# Designing a nanobody against Chlorella TFB5

This site mixes greasy and charged chemistry in a small space. Aromatic and aliphatic side chains lie among glutamates on helices and an adjoining loop, so a binder has to cover nonpolar surface while accommodating charges and exposed backbone. The target is TFB5, a subunit of the general transcription and DNA repair factor IIH, from Chlorella.

Target sequence: MVQATHGVLITGDVVLIEFIRSLNEEQPPKERFIIKDLGEKNLFIKDKKVEFVQKKVAEWQQSLRFEPKKDQQQQQQQ

Starting nanobody: QVQLVESGGGLVQAGGSLRLSCAASGRTFFLRAMGWFRQAPGKEREFVAAISGLRDSTYYADSVKGRFTISRDNAKNTVYLQMNSLKPEDTAVYYCAATLVGKDVTSPEDYDYWGQGTQVTVSS

Predicted structure:
């Protein structure tokens, strides 16, 4: 019997792909979502995990700016 | 897995300076937000400073603004806390922490990895 693998190709720059690899490794083994690592800029991931990954990428990108509720003091790149 | 090791703590007189270091393991240091927290006896762990991954954006607790500076060196996998104008109330164990995705970097619950801490004692 032939078993089809369902997944989505993620293509992105090297930094984004490294983030997604790190995210995958921090999941419990049963929640890991990379089906196949296709190199520096490409990952094949479980289709049921695409929205989870998209949400985490968005959260990560937002966290790069540090805008806590209480303090509005400007954050600046050195 | 990330391991964090703090160093640079000690005894210093009020008005003095110390520089804390936190050496981190792992290939993904540059992606992680890093934070410093401290805990005095009988008190809850409190936020001191944080630095983001990639862009090195910084944020400080009000009690340390203008006196403490957080920085990082991605080539050495190390984050620093320069502490100037130290006061007796800065006496605490200082902890380094790291997270990949930090929604609230002032909250200890957002950090996945912690060091064992380094003692800072500021005498009057």
């Amino acid at each position: 019997m032939v078993q089809a693998t369902h997944g989505v190709l993620i293509t992105g720059d090297v930094v984004l792909i490294e983030f997604i690899r790190s995210l995958n490794e921090e999941q419990p083994p049963k929640e890991r979502f990379i089906i196949k690592d296709l190199g520096e800029k490409n990952l094949f991931i479980k289709d049921k995990k695409v929205e989870f990954v998209q949400k985490k990428v968005a959260e990560w990108q937002q966290s790069l700016r540090f805008e806590p509720k209480k303090d509005q003091q400007q954050q600046q790149q050195q | 897995q990330v391991q964090l090791v703090e160093s640079g703590g000690g005894l210093v007189q009020a008005g003095g300076s110390l520089r804390l270091s936190c050496a981190a393991s792992g290939r993904t240091f540059f992606l992680r937000a890093m934070g410093w927290f401290r805990q005095a006896p009988g008190k809850e762990r409190e936020f001191v400073a944080a630095i983001s991954g990639l862009r090195d954006s910084t944020y400080y607790a009000d009690s340390v603004k203008g006196r403490f500076t957080i920085s990082r060196d991605n080539a050495k996998n190390t984050v620093y806390l320069q502490m100037n104008s130290l006061k007796p109330e800065d006496t605490a164990v200082y902890y380094c922490a790291a997270t990949l995705v930090g929604k609230d970097v002032t909250s200890p619950e957002d950090y996945d990895y912690w060091g064992q801490g380094t003692q800072v004692t500021v005498s009057s």

Structures and outcomes here are all computed, with changes in binding reflecting how a model rates each predicted interface. Numbering runs sequentially along each chain, without an antibody scheme. Each round edits the parent, meaning the best nanobody so far.

## Around the starting interface

Problem: In round 1, what follows from I51V and T58L in CDR2 and G102Q in CDR3? I51 and T58 graze target F66, and G102 grazes target S63.

Solution: Predicted affinity is lower, and the model cannot place the variant reliably. Such light contacts do not explain the loss, though the edits may disturb loop shape.

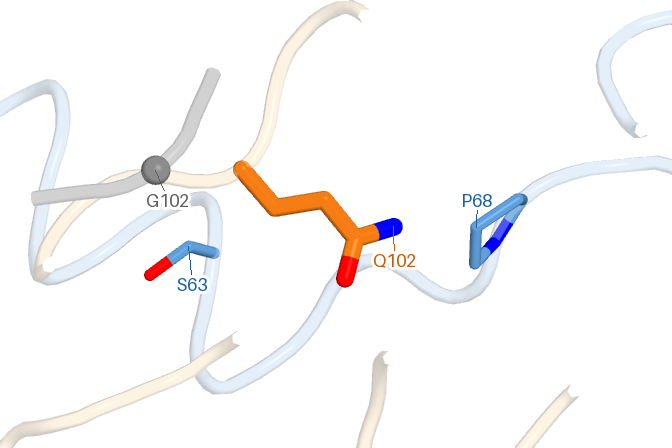
G102Q is shown near target S63 and P68, with old side chains gray, new ones orange and target residues blue in the close-ups. In every panel, a dashed line is a polar contact in that particular model; only those that persist from model to model count as bonds in the text.

Problem: Round 2 combines L31V, R32P and Y59R. L31 rests on target E18 and F19, R32 forms a salt bridge with target E26, and Y59 lies against target P68. How does binding respond?

Solution: The edits are predicted to impair binding, and no dependable pose emerges. Proline cannot keep the salt bridge and valine has less reach than leucine, but neither can be singled out.

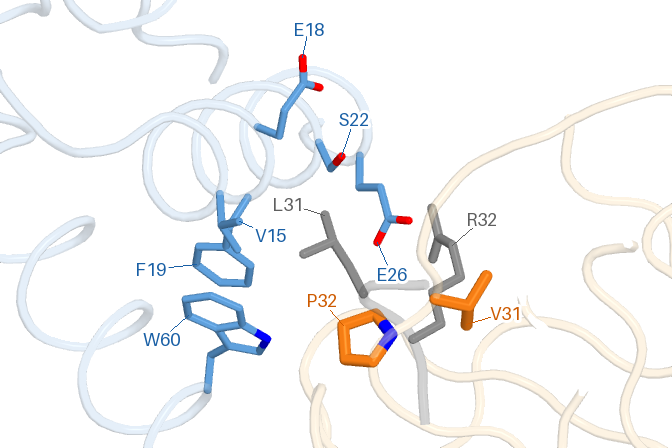
L31V and R32P are laid onto the parent's pose near target E18, F19 and E26.

Problem: What do R55M, S57E and Y113K do in round 3? R55 leans on target L64, S57 hydrogen-bonds to that residue's backbone, and Y113 brushes target E26.

Solution: They are expected to reduce affinity, leaving the placement uncertain. One possible cause is that glutamate fits poorly where a small serine meets the target backbone.

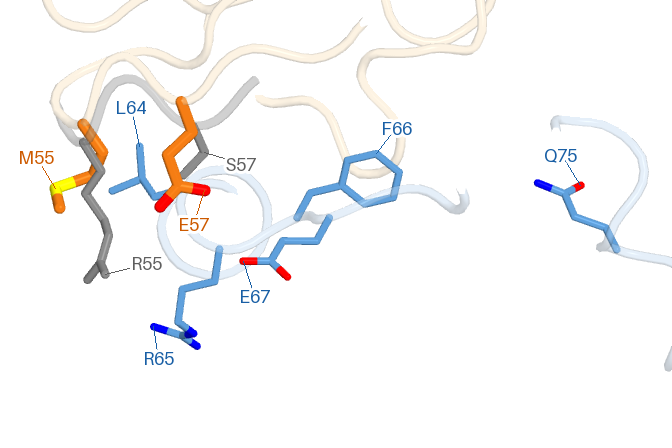
S57E and R55M are shown beside target L64, R65, F66 and E67.

Problem: Round 4 makes F30M, R55L and V101N. F30 skims target V15, R55 contacts target L64, and V101 nestles against target F19, E59 and W60. What is the effect?

Solution: Predicted affinity falls, with no trustworthy pose. A polar amide between two aromatic rings is a plausible liability, though the edits are not tested apart.

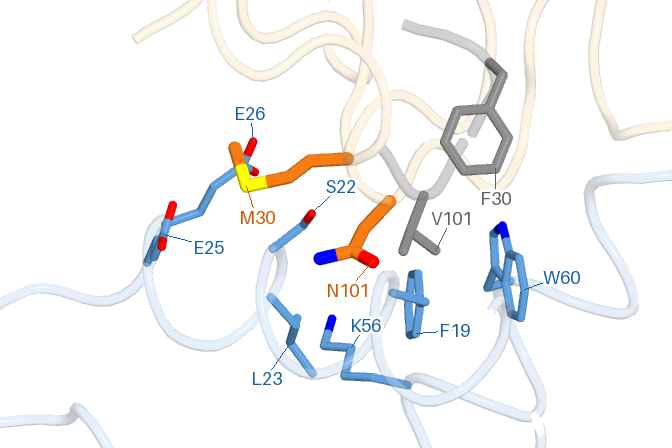
V101N and F30M are overlaid on the parent's pose, with target F19, K56 and W60 among the residues drawn.

## The aromatic patches at target W60 and F66

Problem: How does round 5 fare with L54I, Y59L and V105P? L54 covers target V15, W60 and L64, Y59 meets target P68, and V105 sits on target F66.

Solution: Predicted affinity is much higher, and this variant becomes the parent. I54 keeps target W60 and L64, L59 reaches target F66 as well as P68, and P105 stays on F66. The unedited S57 now lies against target R65 and hydrogen-bonds to the F66 backbone. A closer fit around the target loop probably helps, but the credit belongs to the set.

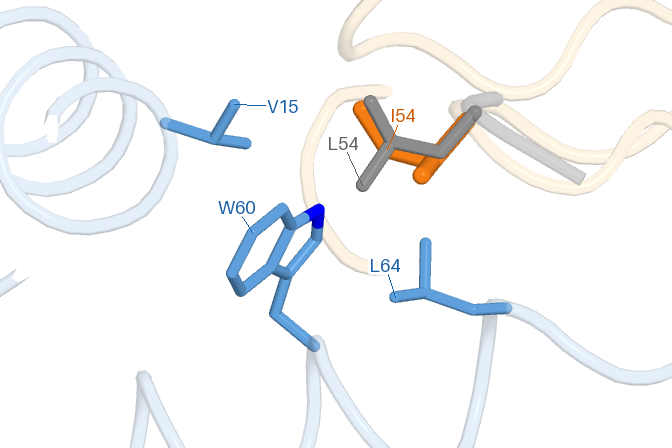
L54I is shown with target V15, W60 and L64.

Problem: Round 6 introduces three tryptophans, I51W, S57W and V101W. I51 grazes target F66, S57 holds target R65 and F66, and V101 meets target F19, E59 and W60. What happens?

Solution: The change is expected to reduce affinity sharply, and the model finds no convincing pose. The rings probably need more room than these positions offer.

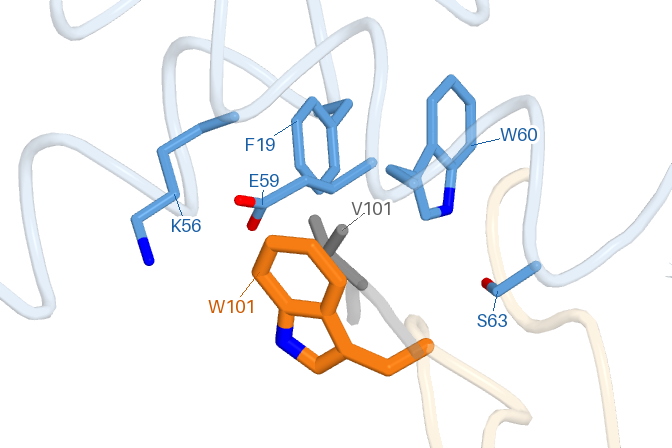
V101W is shown among target F19, K56, E59, W60 and S63.

Problem: What does V101I do alone in round 7, where valine touches target F19, E59 and W60?

Solution: It is predicted to improve binding and is carried forward. Isoleucine keeps all three contacts and adds target K56. Its extra carbon likely fills spare space while preserving valine's branching next to the backbone.

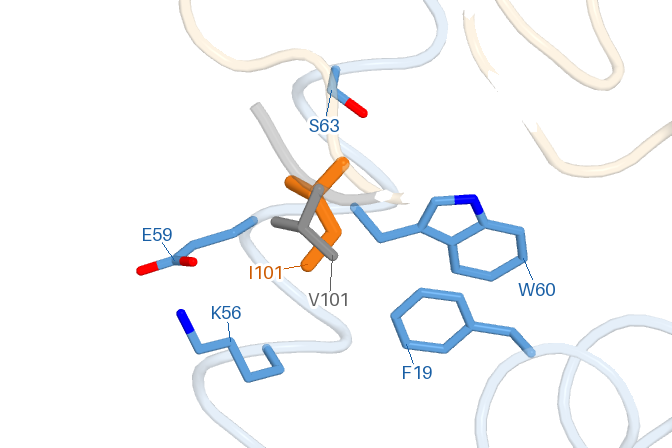
V101I is shown among target F19, K56, E59, W60 and S63.

## The glutamate-bearing helix and the opposite loop

Problem: Round 8 tries R27K, T28Q and A50H. R27 pairs with target E18, T28 skims target E18 and S22, and A50 rests on target F66. How do they compare with the parent?

Solution: Predicted affinity is lower. K27 pairs with target E25 instead, Q28 hydrogen-bonds to target E18, and H50 stays on target F66. However, binder S52 loses its packing and hydrogen bond with target L64, and S57 leaves target R65. The larger histidine may push CDR2 away from the loop.

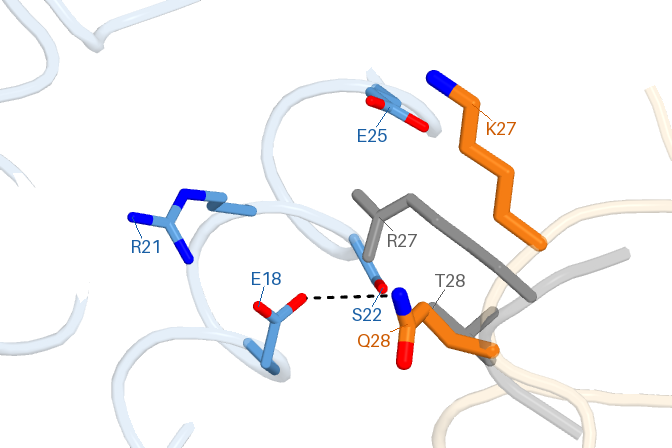
R27K and T28Q are shown facing target E18, R21, S22 and E25.

Problem: What comes of S57D, G102E and Y113N in round 9? S57 contacts target R65 and F66, including a backbone hydrogen bond. G102 lightly touches target S63 and F66, and Y113 brushes target E26.

Solution: They are predicted to impair binding severely. D57 and E102 keep the old contacts and N113 loses only a faint one, so contacts explain little. Two added negative charges may be costly against an acidic surface.

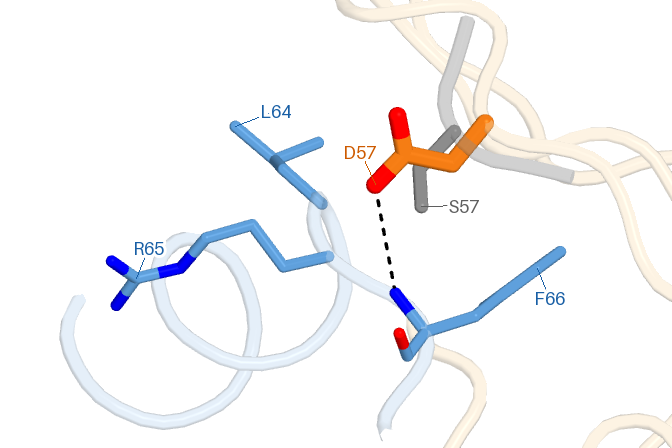
S57D is shown beside target L64, R65 and F66.

Problem: Round 10 makes the single edit L100K. The leucine lies across target F19, S22, L23 and E26. How does lysine do there?

Solution: Predicted affinity is far lower. K100 gains a salt bridge with target E26 and a hydrogen bond to S22, but loses L23, while binder L31 loses target E18. The new polar bonds apparently cannot repay the cost of putting a charge on this largely nonpolar patch.

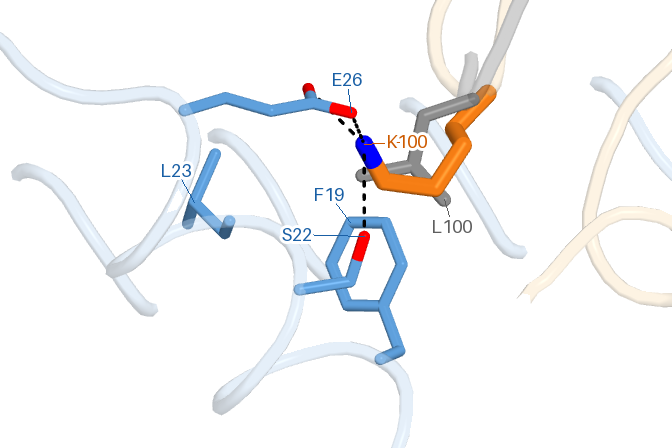
L100K is shown against target F19, S22, L23 and E26.

Problem: Round 11 combines R55L, G102P and D112R. R55 touches target L64 near the like-charged R65, G102 grazes target S63 and F66, and D112 sits near the like-charged target E26. What results?

Solution: The combination is expected to enhance affinity and becomes the parent. L55 packs against target L64 and R65, and P102 settles on target S63. R112 forms a salt bridge with target E26 and a hydrogen bond to its backbone, although binder L100 loses target L23. Relieving two repulsions is a likely reason, with individual shares unknown. R55L also appears in round 4, so that earlier loss may have come from its companion edits or the different parent.

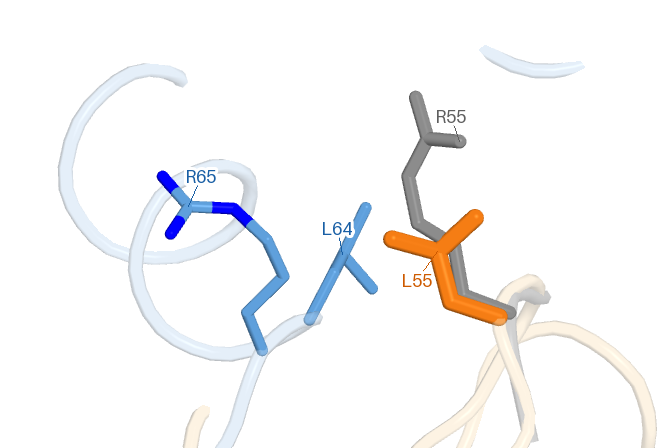
R55L is shown next to target L64 and R65.

## The loops around target F19, W60 and L64

Problem: What do R32Y, G53A and T106S change in round 12? R32 pairs with target E26, G53 just reaches target L64, and T106 has no lasting target contact.

Solution: Predicted affinity is about the same, and the parent stays. Y32 hydrogen-bonds to target E26, A53 grazes target W60 and L64, and S106 remains unengaged. Binder L31 gains a backbone hydrogen bond to target W60, while K103 loses its packing on target E59. These trades may cancel.

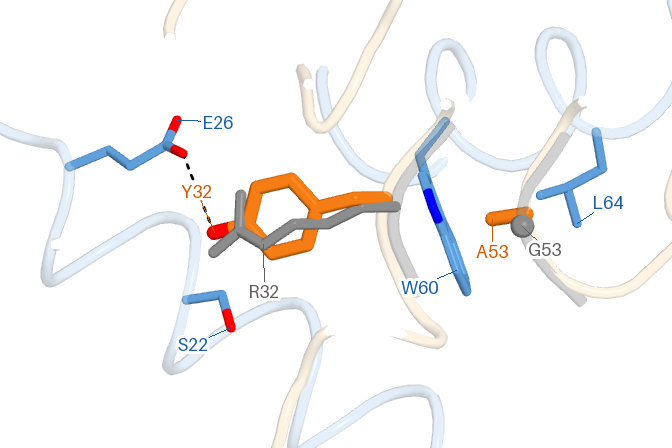
R32Y and G53A are shown with target S22, E26, W60 and L64.

Problem: Round 13 makes T58S, I101L and P105L. T58 skims target F66, I101 contacts target F19, K56, E59 and W60, and P105 rests on target F66. How does this variant fare?

Solution: It is expected to reduce affinity greatly. The new residues keep the same partners, but binder A50, S52 and S57 lose packing on target F66, L64 and R65, respectively. Altered branching or the loss of proline's rigidity may shift how the loops sit.

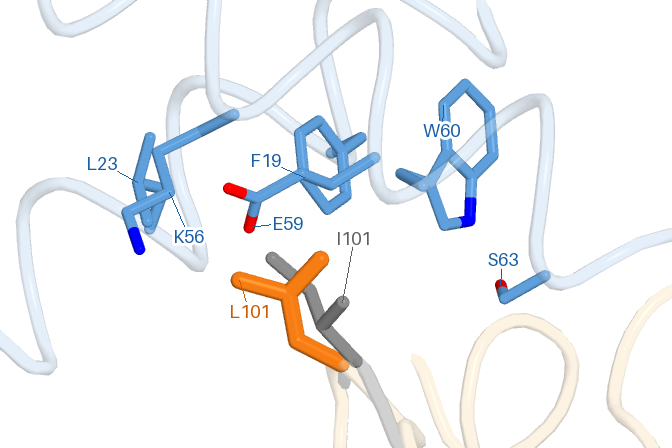
I101L is shown with surrounding target residues, including F19, K56, E59 and W60.

Problem: In round 14, what follows from L31I, R32K and L55I? L31 lies on target E18, F19 and W60, R32 pairs with target E26, and L55 covers target L64 and R65.

Solution: Predicted affinity drops steeply, and the pose becomes unreliable. Each edit preserves charge or hydrophobic character, which suggests that exact shape matters at one or more of these positions.

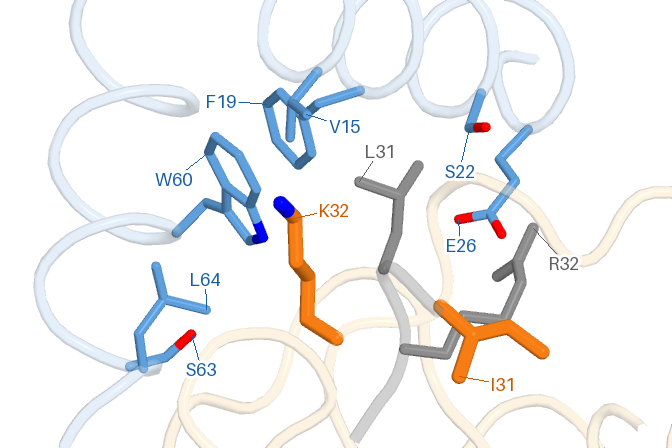
R32K and L31I are laid onto the parent's pose near target F19, E26 and W60.

Problem: Round 15 tests G53L alone, at a glycine that only grazes target L64. What does the added side chain do?

Solution: It is predicted to impair binding badly, and the model cannot settle on a pose. Leucine is probably too large for this spot in CDR2.

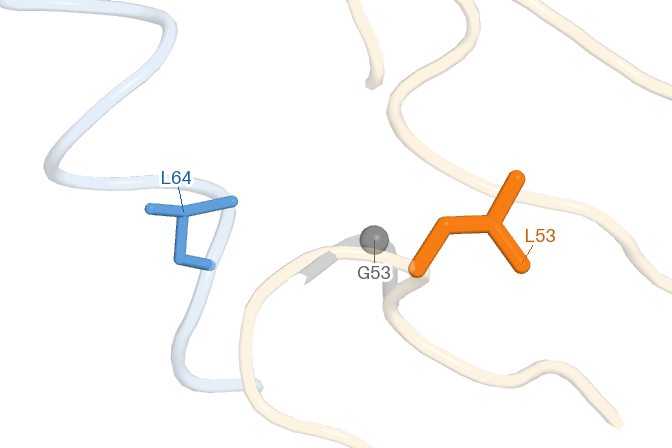
G53L is overlaid on the parent's pose beside target L64.

Problem: Round 16 tests G53A alone, at the same light contact with target L64. How does alanine fare?

Solution: Predicted affinity is essentially unchanged, so the parent is kept. A53 brushes target W60 and L64, and the shifts at binder L31 and K103 from round 12 recur. A methyl group evidently fits, pointing to size as leucine's problem. The match with round 12 also suggests that R32Y and T106S together have little net effect.

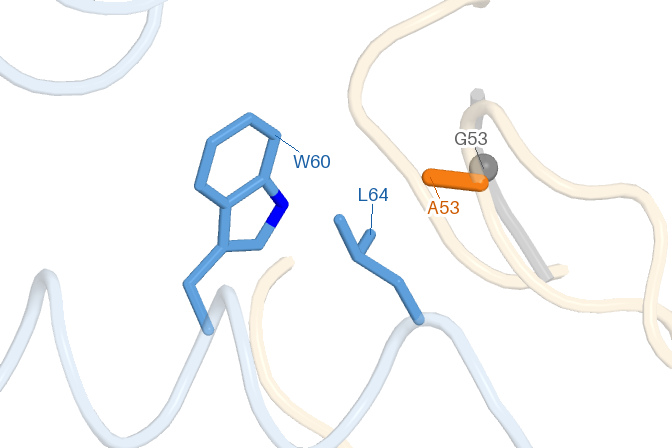
G53A is shown near target W60 and L64.

## The whole interface

The best design comes from round 11 and carries L54I, R55L, Y59L, V101I, G102P, V105P and D112R. Its interface is modelled with confidence, and its predicted affinity is much higher than that of the starting nanobody.

Final nanobody: QVQLVESGGGLVQAGGSLRLSCAASGRTFFLRAMGWFRQAPGKEREFVAAISGILDSTLYADSVKGRFTISRDNAKNTVYLQMNSLKPEDTAVYYCAATLIPKDPTSPEDYRYWGQGTQVTVSS

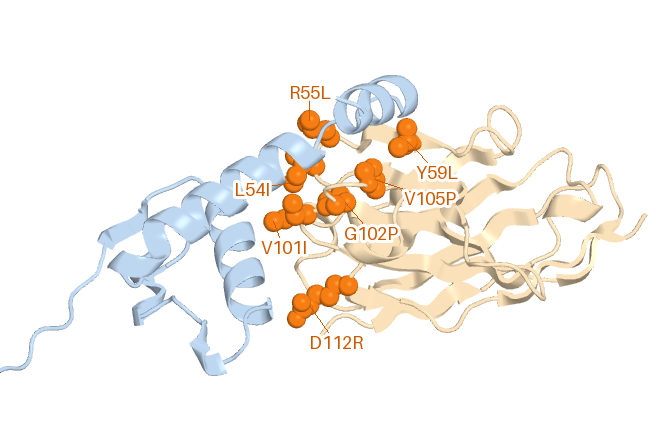
The final complex is shown with the target pale blue, the binder pale orange and the side chains that differ from the start as orange spheres.

The predictions favor closely fitted aliphatic side chains on the target's nonpolar patches. Binder L31, L100 and I101 surround target F19, with isoleucine preferred to valine at 101. Binder I54 and L55 cover target L64, while A50, L59 and P105 meet target F66. Small serines at binder positions 52 and 57 hydrogen-bond to the target loop's backbone.

Positive charge is favored at the edges, where binder R27 pairs with target E18, K103 with target E59, and R32 and R112 with target E26. Tyrosine appears tolerable at binder position 32.

The clearest things to avoid, according to the predictions, are lysine at binder position 100 and leucine at 53, where glycine or alanine fits. Evidence from grouped edits also cautions against added acidic residues, bulky rings near the target loop, a polar or oversized residue at 101, and assuming that similar side chains are interchangeable.